A minibinder for a HalOD1 output domain

The target was a HalOD1 output domain-containing protein from an unclassified Haloplanus.

Target sequence: MDGFEPPDRDEPIAESQYEWSTTRPSAAVVETVAEVTDRETTAFGPLNAAVDPDALDVLVRESESAATDETVVSFLFDEFRVVVRGRGDVVLRAPSD

Starting binder: SLAKELKKLVARMKKVGRKAEKNLSEEVVEQYKKLRKEAIRLFRKLGIVVEVRPKADAENLKETYNRLFGRFLPFALAAAEKAEKEEEAAANQ

Backbone model:
Amino acid sequence: MDGFEPPDRDEPIAESQYEWSTTRPSAAVVETVAEVTDRETTAFGPLNAAVDPDALDVLVRESESAATDETVVSFLFDEFRVVVRGRGDVVLRAPSD
Amino acid sequence: SLAKELKKLVARMKKVGRKAEKNLSEEVVEQYKKLRKEAIRLFRKLGIVVEVRPKADAENLKETYNRLFGRFLPFALAAAEKAEKEEEAAANQ
Repeated sequence: MDGFEPPDRDEPIAESQYEWSTTRPSAAVVETVAEVTDRETTAFGPLNAAVDPDALDVLVRESESAATDETVVSFLFDEFRVVVRGRGDVVLRAPSD
Repeated sequence: SLAKELKKLVARMKKVGRKAEKNLSEEVVEQYKKLRKEAIRLFRKLGIVVEVRPKADAENLKETYNRLFGRFLPFALAAAEKAEKEEEAAANQ
């Protein structure tokens, strides 16, 4: 019993699941942030300033077979630490928490 | 400089990748793993965290590993360019 502790600083603010065969990881990031912030996708600064969207898509996107490696990419975008997984997850976390 | 370090790593990765495409060996795989590890370490200086864990499979692993490195290379190149842009911006202050 750990007593009362504040919520884990690694607790996600949001999680979304995508199919990389139908959705680009870069688009998924912007969509997930837009949904959480209740803003339009055009309201954000370009993802390119945080990470190259095409390079992100290539690195994370699952091959014709299921993800053969567990790839995880994390970076700051907008107000979040964004975590993208090869298996289809997009997770938003606090940037300094 | 970080940009120069990343550009050198990308060049070495390209060379090792071509060698792996022709004749994959455990030595070549280890060279690639070391370069990837160093690149990932440098990405953190840009605020980018990358973790890639190859899955075990003897014959499938060789081909999958080779293809995965091909995907990693464009990302490493983009990181080198980002580092260069940040260094240019800092130099112009």

Every structure and every verdict on binding here came from computation, not measurement.

The first trial made the binder edits G47→Q and E51→L, and ranked far below the starting design, which remained the parent sequence, the best design so far. Loop residue G47 had grazed target S74 to L76, while E51, on the binder's strand, had shared a backbone hydrogen bond with target V72. The variant could not be placed reliably, so its contacts offered no explanation.

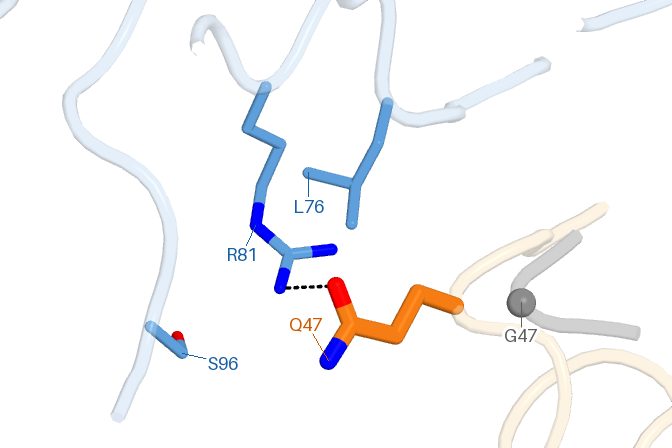
G47→Q near target L76, R81 and S96, with the old residue gray, the new one orange and the target's residues blue. In every panel, a dashed line is a polar contact in that particular model; the text follows the consensus of the predictions, so the two can differ.

Trial 2 combined E51→D, P54→S, T64→I and F75→L, giving a much poorer predicted binder. F75, on the third helix, had rested against target V51, A55, L56 and L59. A smaller leucine might cover this hydrophobic patch less fully, but no dependable pose emerged, and the two strand edits, at 51 and 54, could also have mattered.

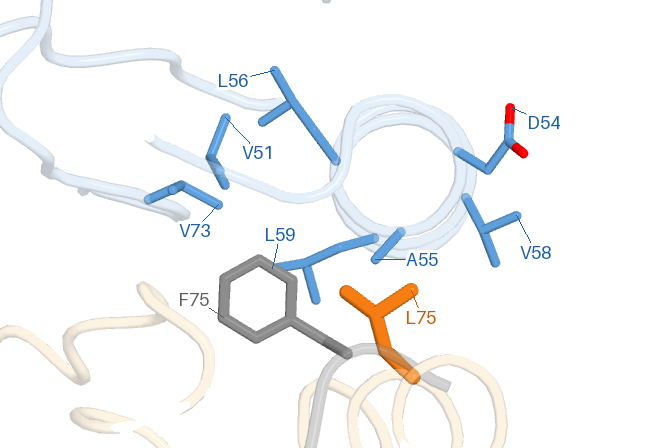
F75→L among target V51, A55, L56 and L59.

In trial 3, G47→D and F75→I were predicted to be strongly deleterious. The new contacts were uncertain. Isoleucine is hydrophobic but lacks the broad face of phenylalanine, again suggesting that the patch needed size or shape as well as nonpolar character, although the loop had also lost its flexible glycine.

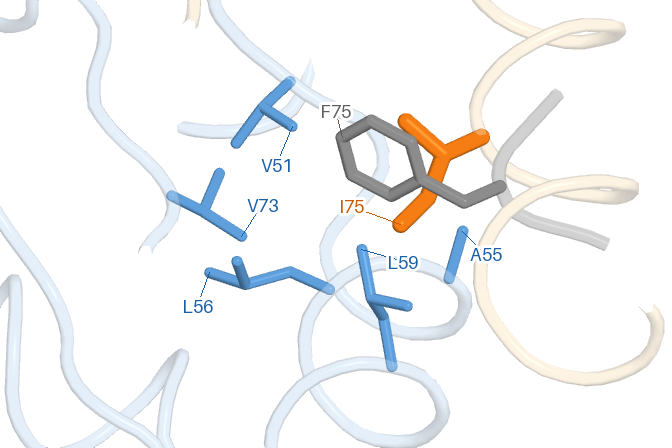
F75→I overlaid on the parent pose, with target V51, A55, L56 and L59.

G47→N, V49→M, K55→R and F72→P, in trial 4, ranked far lower. V49 had paired with the backbone of target S74, and loop residue K55 had engaged target D69. Proline at 72 may have distorted the helix carrying F75, but there was no trustworthy model in which to check.

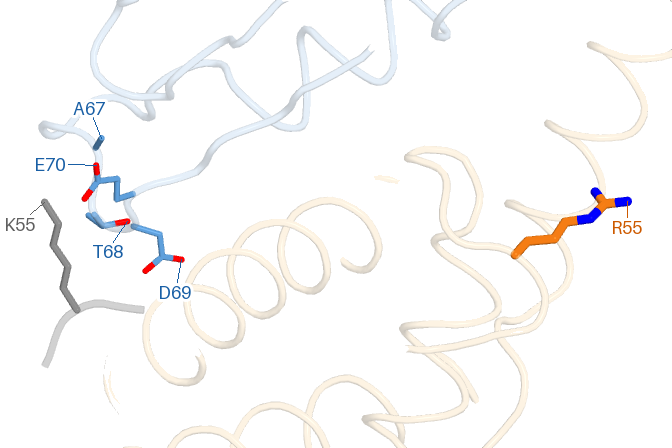
K55→R overlaid on the parent pose, beside target A67 to E70.

Trial 5 paired F75→L with K82→R and was predicted to impair binding severely. K82, further along the helix, had hydrogen-bonded to the backbone of target A49. Arginine keeps the charge and can donate such bonds, so suspicion fell mainly on the lost ring, though the variant's placement was unresolved.

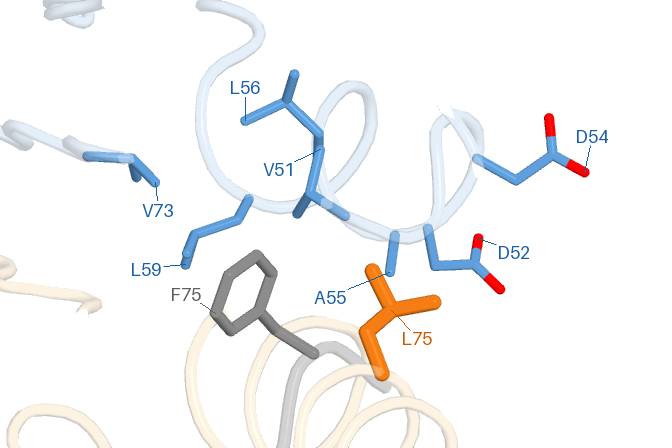
F75→L overlaid on the parent pose, with target V51, A55, L56 and L59.

With V49→A, T64→I, L68→V and K82→L, trial 6 was a poorer predicted binder. A49 of the binder retained the bond to target S74, as befits an interaction between backbones, and positions 64 and 68 still had no lasting contact. L82 only brushed target A49 and A50. Its side chain cannot donate lysine's hydrogen bond, a plausible source of the decline.

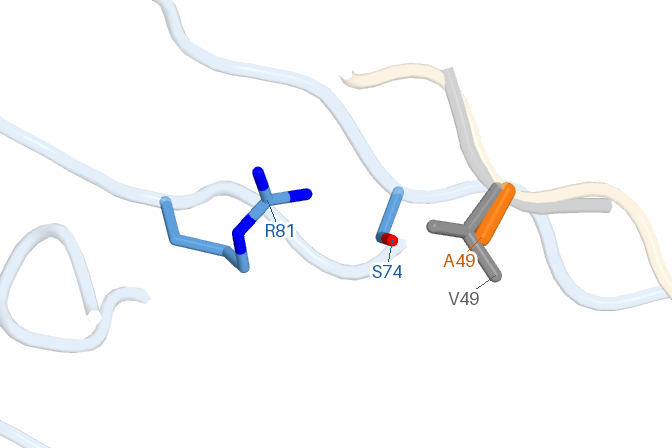
V49→A beside target S74 and R81.

Trial 7, I48→K with K55→Q, ranked much lower. Loop residue I48 had lain loosely against target A50, V73, S74 and F75, a largely nonpolar setting that may suit a charge poorly. Without a credible pose, that cost could not be separated from any change where K55 had met target D69.

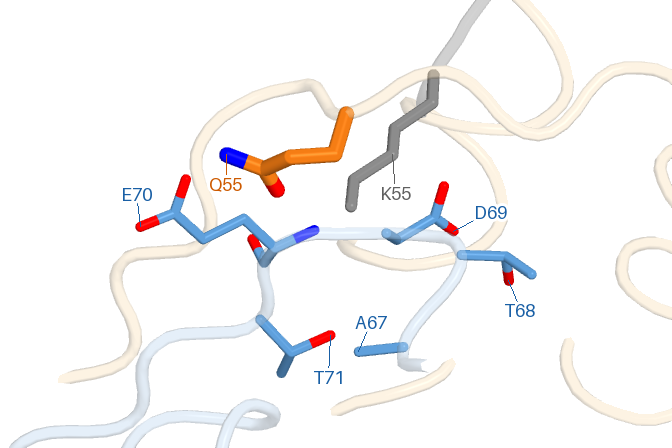
K55→Q overlaid on the parent pose, beside target A67 to T71.

Trial 8 introduced L68→I and E86→L in the third helix and was predicted to improve binding. Unlike the leucine, I68 pressed against target D69, whereas position 86 stayed clear of the target. K55 gained contacts with target A67 and E70 and exchanged its bond to target D69 for a backbone pairing with target T68, while V50 eased away from target V73. Isoleucine branches closer to the backbone and may have seated this target segment better, though neither edit was tested alone. Both entered the parent sequence.

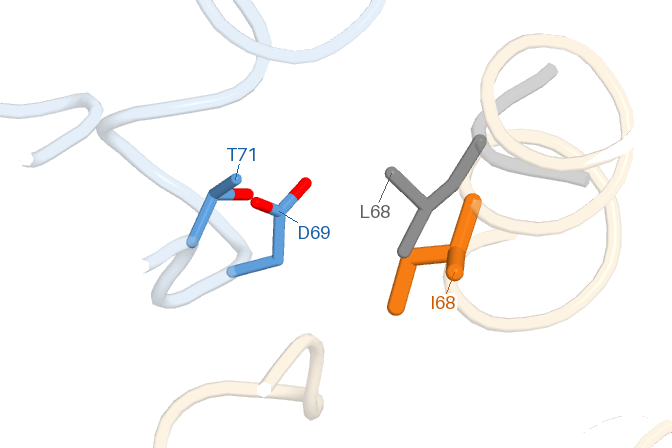
L68→I beside target D69 and T71.

The edits of trial 9, V52→L, R53→L, R67→K and F72→V, made a far poorer predicted binder. On the strand, V52 had nestled against target L59 and T71, and R53 had paired with the backbone of target E70. From the helix, R67 had hydrogen-bonded to target T68. Removing a positive charge beside an acidic stretch could have been costly, but the new arrangement was too uncertain to tell.

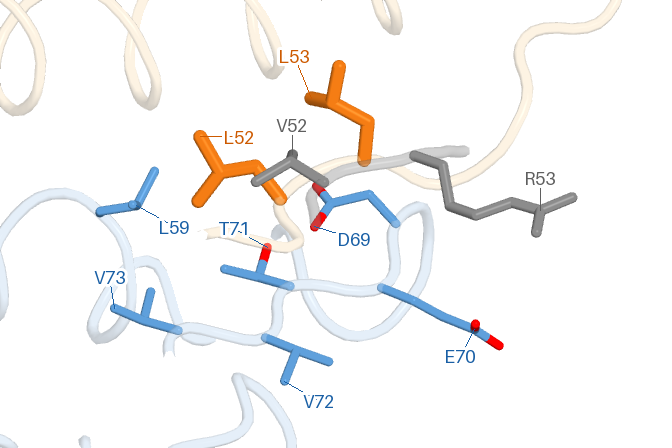
V52→L and R53→L overlaid on the parent pose, with target L59 and D69 to V73.

Trial 10 brought together V50→I, E51→T, P54→E and G70→L, and ranked lower. I50 reached target V73, T51 kept the backbone bond to target V72, and L70 skimmed target V58. E54, however, set a negative charge against target D69, while V52 lost contact with target T71 and K55 with target A67 and D69. Repulsion may have loosened this end of the strand.

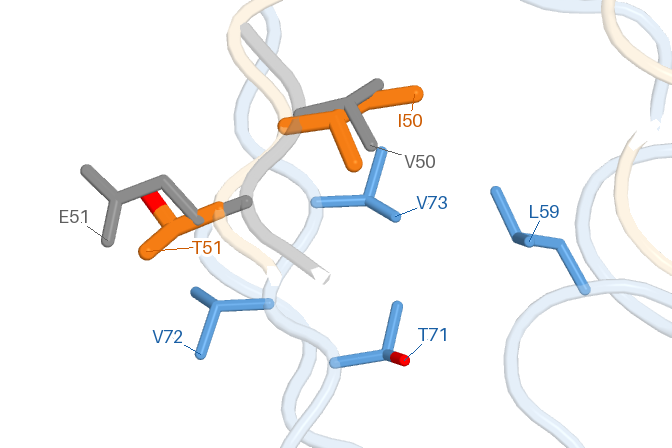
E51→T and V50→I with target L59 and T71 to V73.

I48→L and V50→F, the pair in trial 11, were predicted to be highly deleterious. Both original side chains had made only glancing contacts, V50 with target L59, V72 and V73. Light contact need not mean room for an aromatic ring, though crowding remained a conjecture because the variant found no convincing placement.

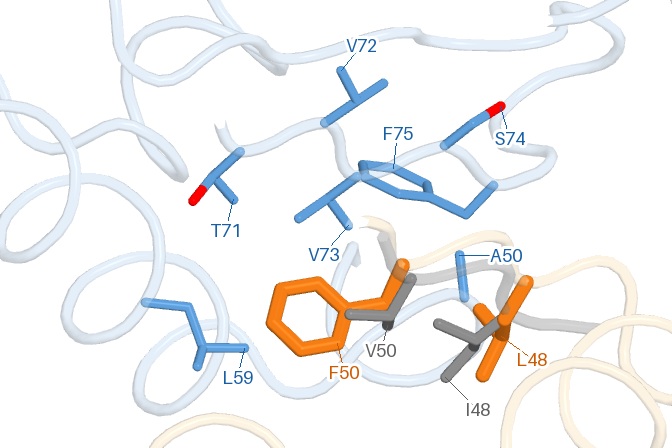
V50→F and I48→L with target A50, L59 and T71 to F75.

Trial 12 made E51→D and R71→H, and ranked far lower. From the third helix, R71 had formed a salt bridge with target D69 and hydrogen bonds to target T71 and the backbone of target L59. Histidine lay against target V58, L59 and E62 but made none of these polar links, presumably because it is shorter and mostly uncharged. D51 preserved its backbone bond, while V52 parted from target T71 and K55 lost its pairing with target T68. The missing arginine seemed the likelier cause, although aspartate is also a poor strand former.

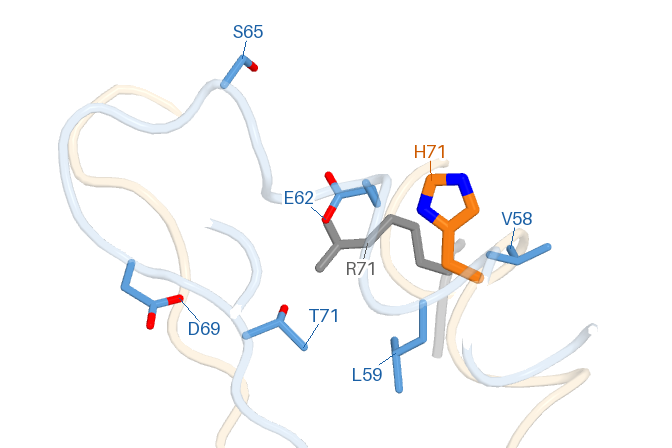
R71→H with target V58, L59, E62, D69 and T71.

Trial 13 combined E26→D, E51→Y, F72→I and E81→K, giving a better predicted binder. Y51 kept the backbone bond to target V72 and added side-chain packing against it, while V50 settled onto target L59. I72, like the phenylalanine, only grazed target L59, and positions 26 and 81 made no lasting contact. Either the added packing or the reduced negative charge facing an acidic target could have helped. All four edits passed into the parent sequence.

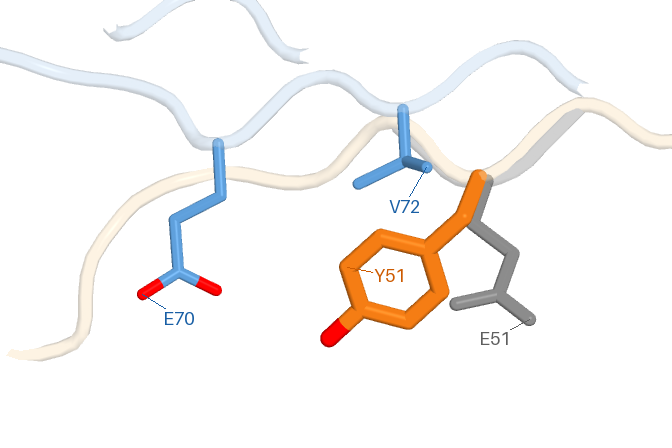
E51→Y beside target E70 and V72.

In trial 14, V50→P and K55→Q were predicted to impair binding greatly. P50 kept only faint contact with target L59, and proline generally fits strands badly. Q55 still paired with target T68 and added a bond to the backbone of target D69, but lacked lysine's packing against target A67 and E70. Either loss could have contributed.

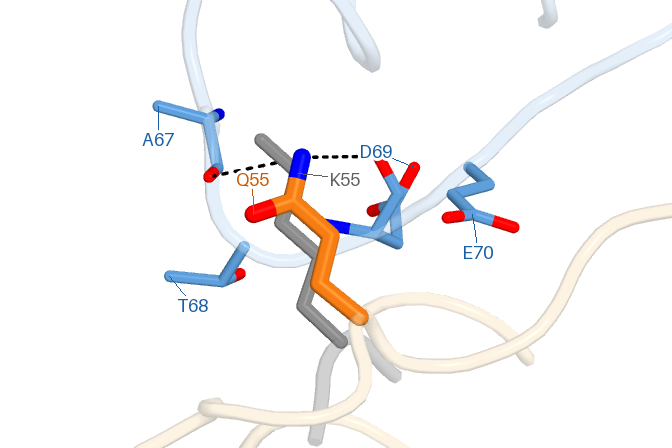
K55→Q beside target A67 to E70.

Y51→T and N60→K, in trial 15, were predicted to be neutral and were not retained. T51 gave up the packing on target V72 but kept the backbone bond, and loop position 60 stayed off the interface. Unless the added lysine compensated, the tyrosine ring was dispensable, which cautioned against crediting it with the gain in trial 13.

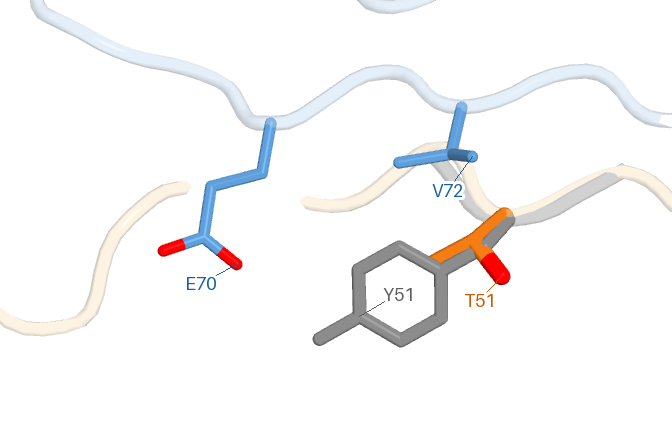
Y51→T beside target E70 and V72.

Trial 16 carried G47→R, K55→R, R71→F and P74→G, and ranked much lower. F71 covered target V58, L59, E62 and S63 as arginine had, but could supply neither its salt bridge nor its hydrogen bonds. R47 met target L76 while approaching the like charge of target R81. The pairing also shifted: R55 bonded to target A67 instead of T68, R53 gained links to target D69, and I68 lost contact with that aspartate. Packing at 71 was apparently insufficient to preserve the interface amid these changes.

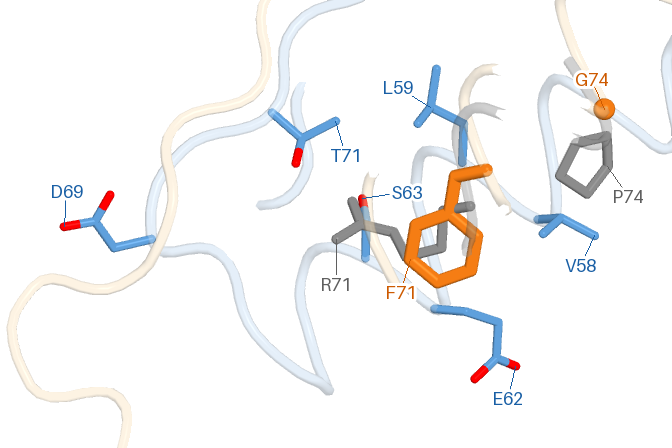
R71→F and P74→G with target V58, L59, E62, S63, D69 and T71.

G47→A, I48→F, Y51→N and R71→W made trial 17 a far poorer predicted binder. No reliable complex was obtained. Tryptophan cannot replace the salt bridge from R71 to target D69, consistent with the other substitutions there, but added bulk in the loop at 47 and 48 was another possible cause.

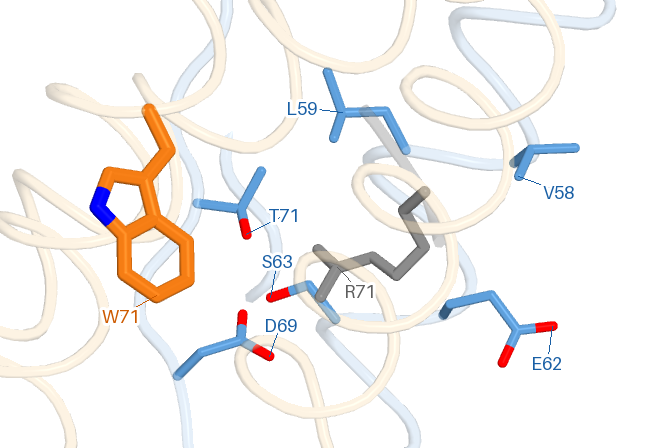
R71→W overlaid on the parent pose, with target L59, E62, D69 and T71.

Trial 18, E21→K with L61→E, ranked about level with the parent sequence, which was kept. Neither position, in the first and third helices respectively, engaged the target before or after. Elsewhere K55 gained a bond to the backbone of target A66 and V50 lost its packing on target L59, with no evident net effect.

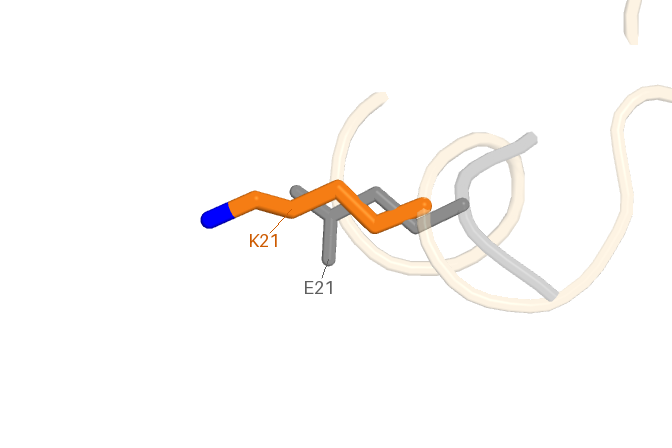
E21→K, with no target residue near enough to be drawn.

Trial 19 joined E21→K to D57→G and was predicted to leave binding essentially unchanged, so neither edit was adopted. Both the helix site and the loop site remained without steady target contact. Making the binder more positive was apparently not enough by itself, even against this acidic target.

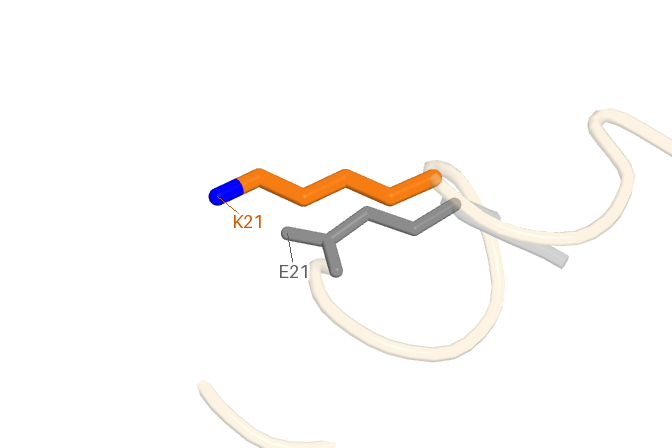
The E21→K site, with no target residue in drawing range.

The best design overall was that of trial 13, which ranked far above the start and carried E26→D, E51→Y, L68→I, F72→I, E81→K and E86→L.

Final binder: SLAKELKKLVARMKKVGRKAEKNLSDEVVEQYKKLRKEAIRLFRKLGIVVYVRPKADAENLKETYNRIFGRILPFALAAAKKAEKLEEAAANQ

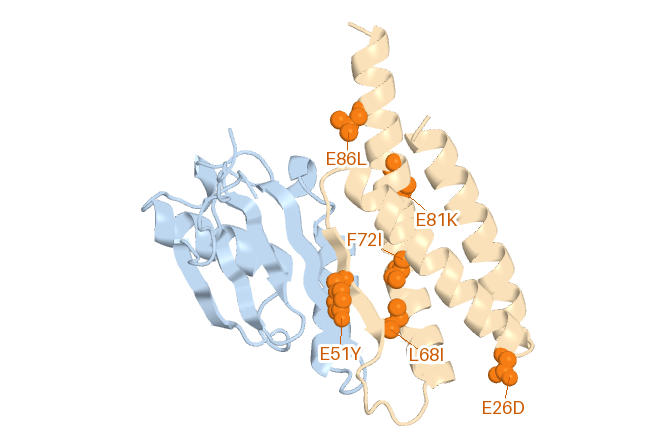
The final complex, with the target pale blue, the binder pale orange and side chains differing from the start as orange spheres.

The predictions favored a binder whose strand paired through the backbones of positions 49, 51 and 53 with target S74, V72 and E70, followed by a lysine at 55 lying along target A67 to E70. Compact valines at 50 and 52 suited target L59 and T71, while position 51 accepted tyrosine or threonine. On the third helix, the favored side chains were isoleucine at 68 against target D69, arginine at 71 for both packing and polar links, phenylalanine at 75 over the hydrophobic patch, and lysine at 82 donating a bond to the backbone of target A49.

Because edits always came in groups, the things to avoid were inferred rather than isolated. The predictions went against every design that replaced G47, I48, K55, R71 or F75, and against those with proline at 50 or 72, an aromatic ring at 50, or an acid at 54 facing target D69.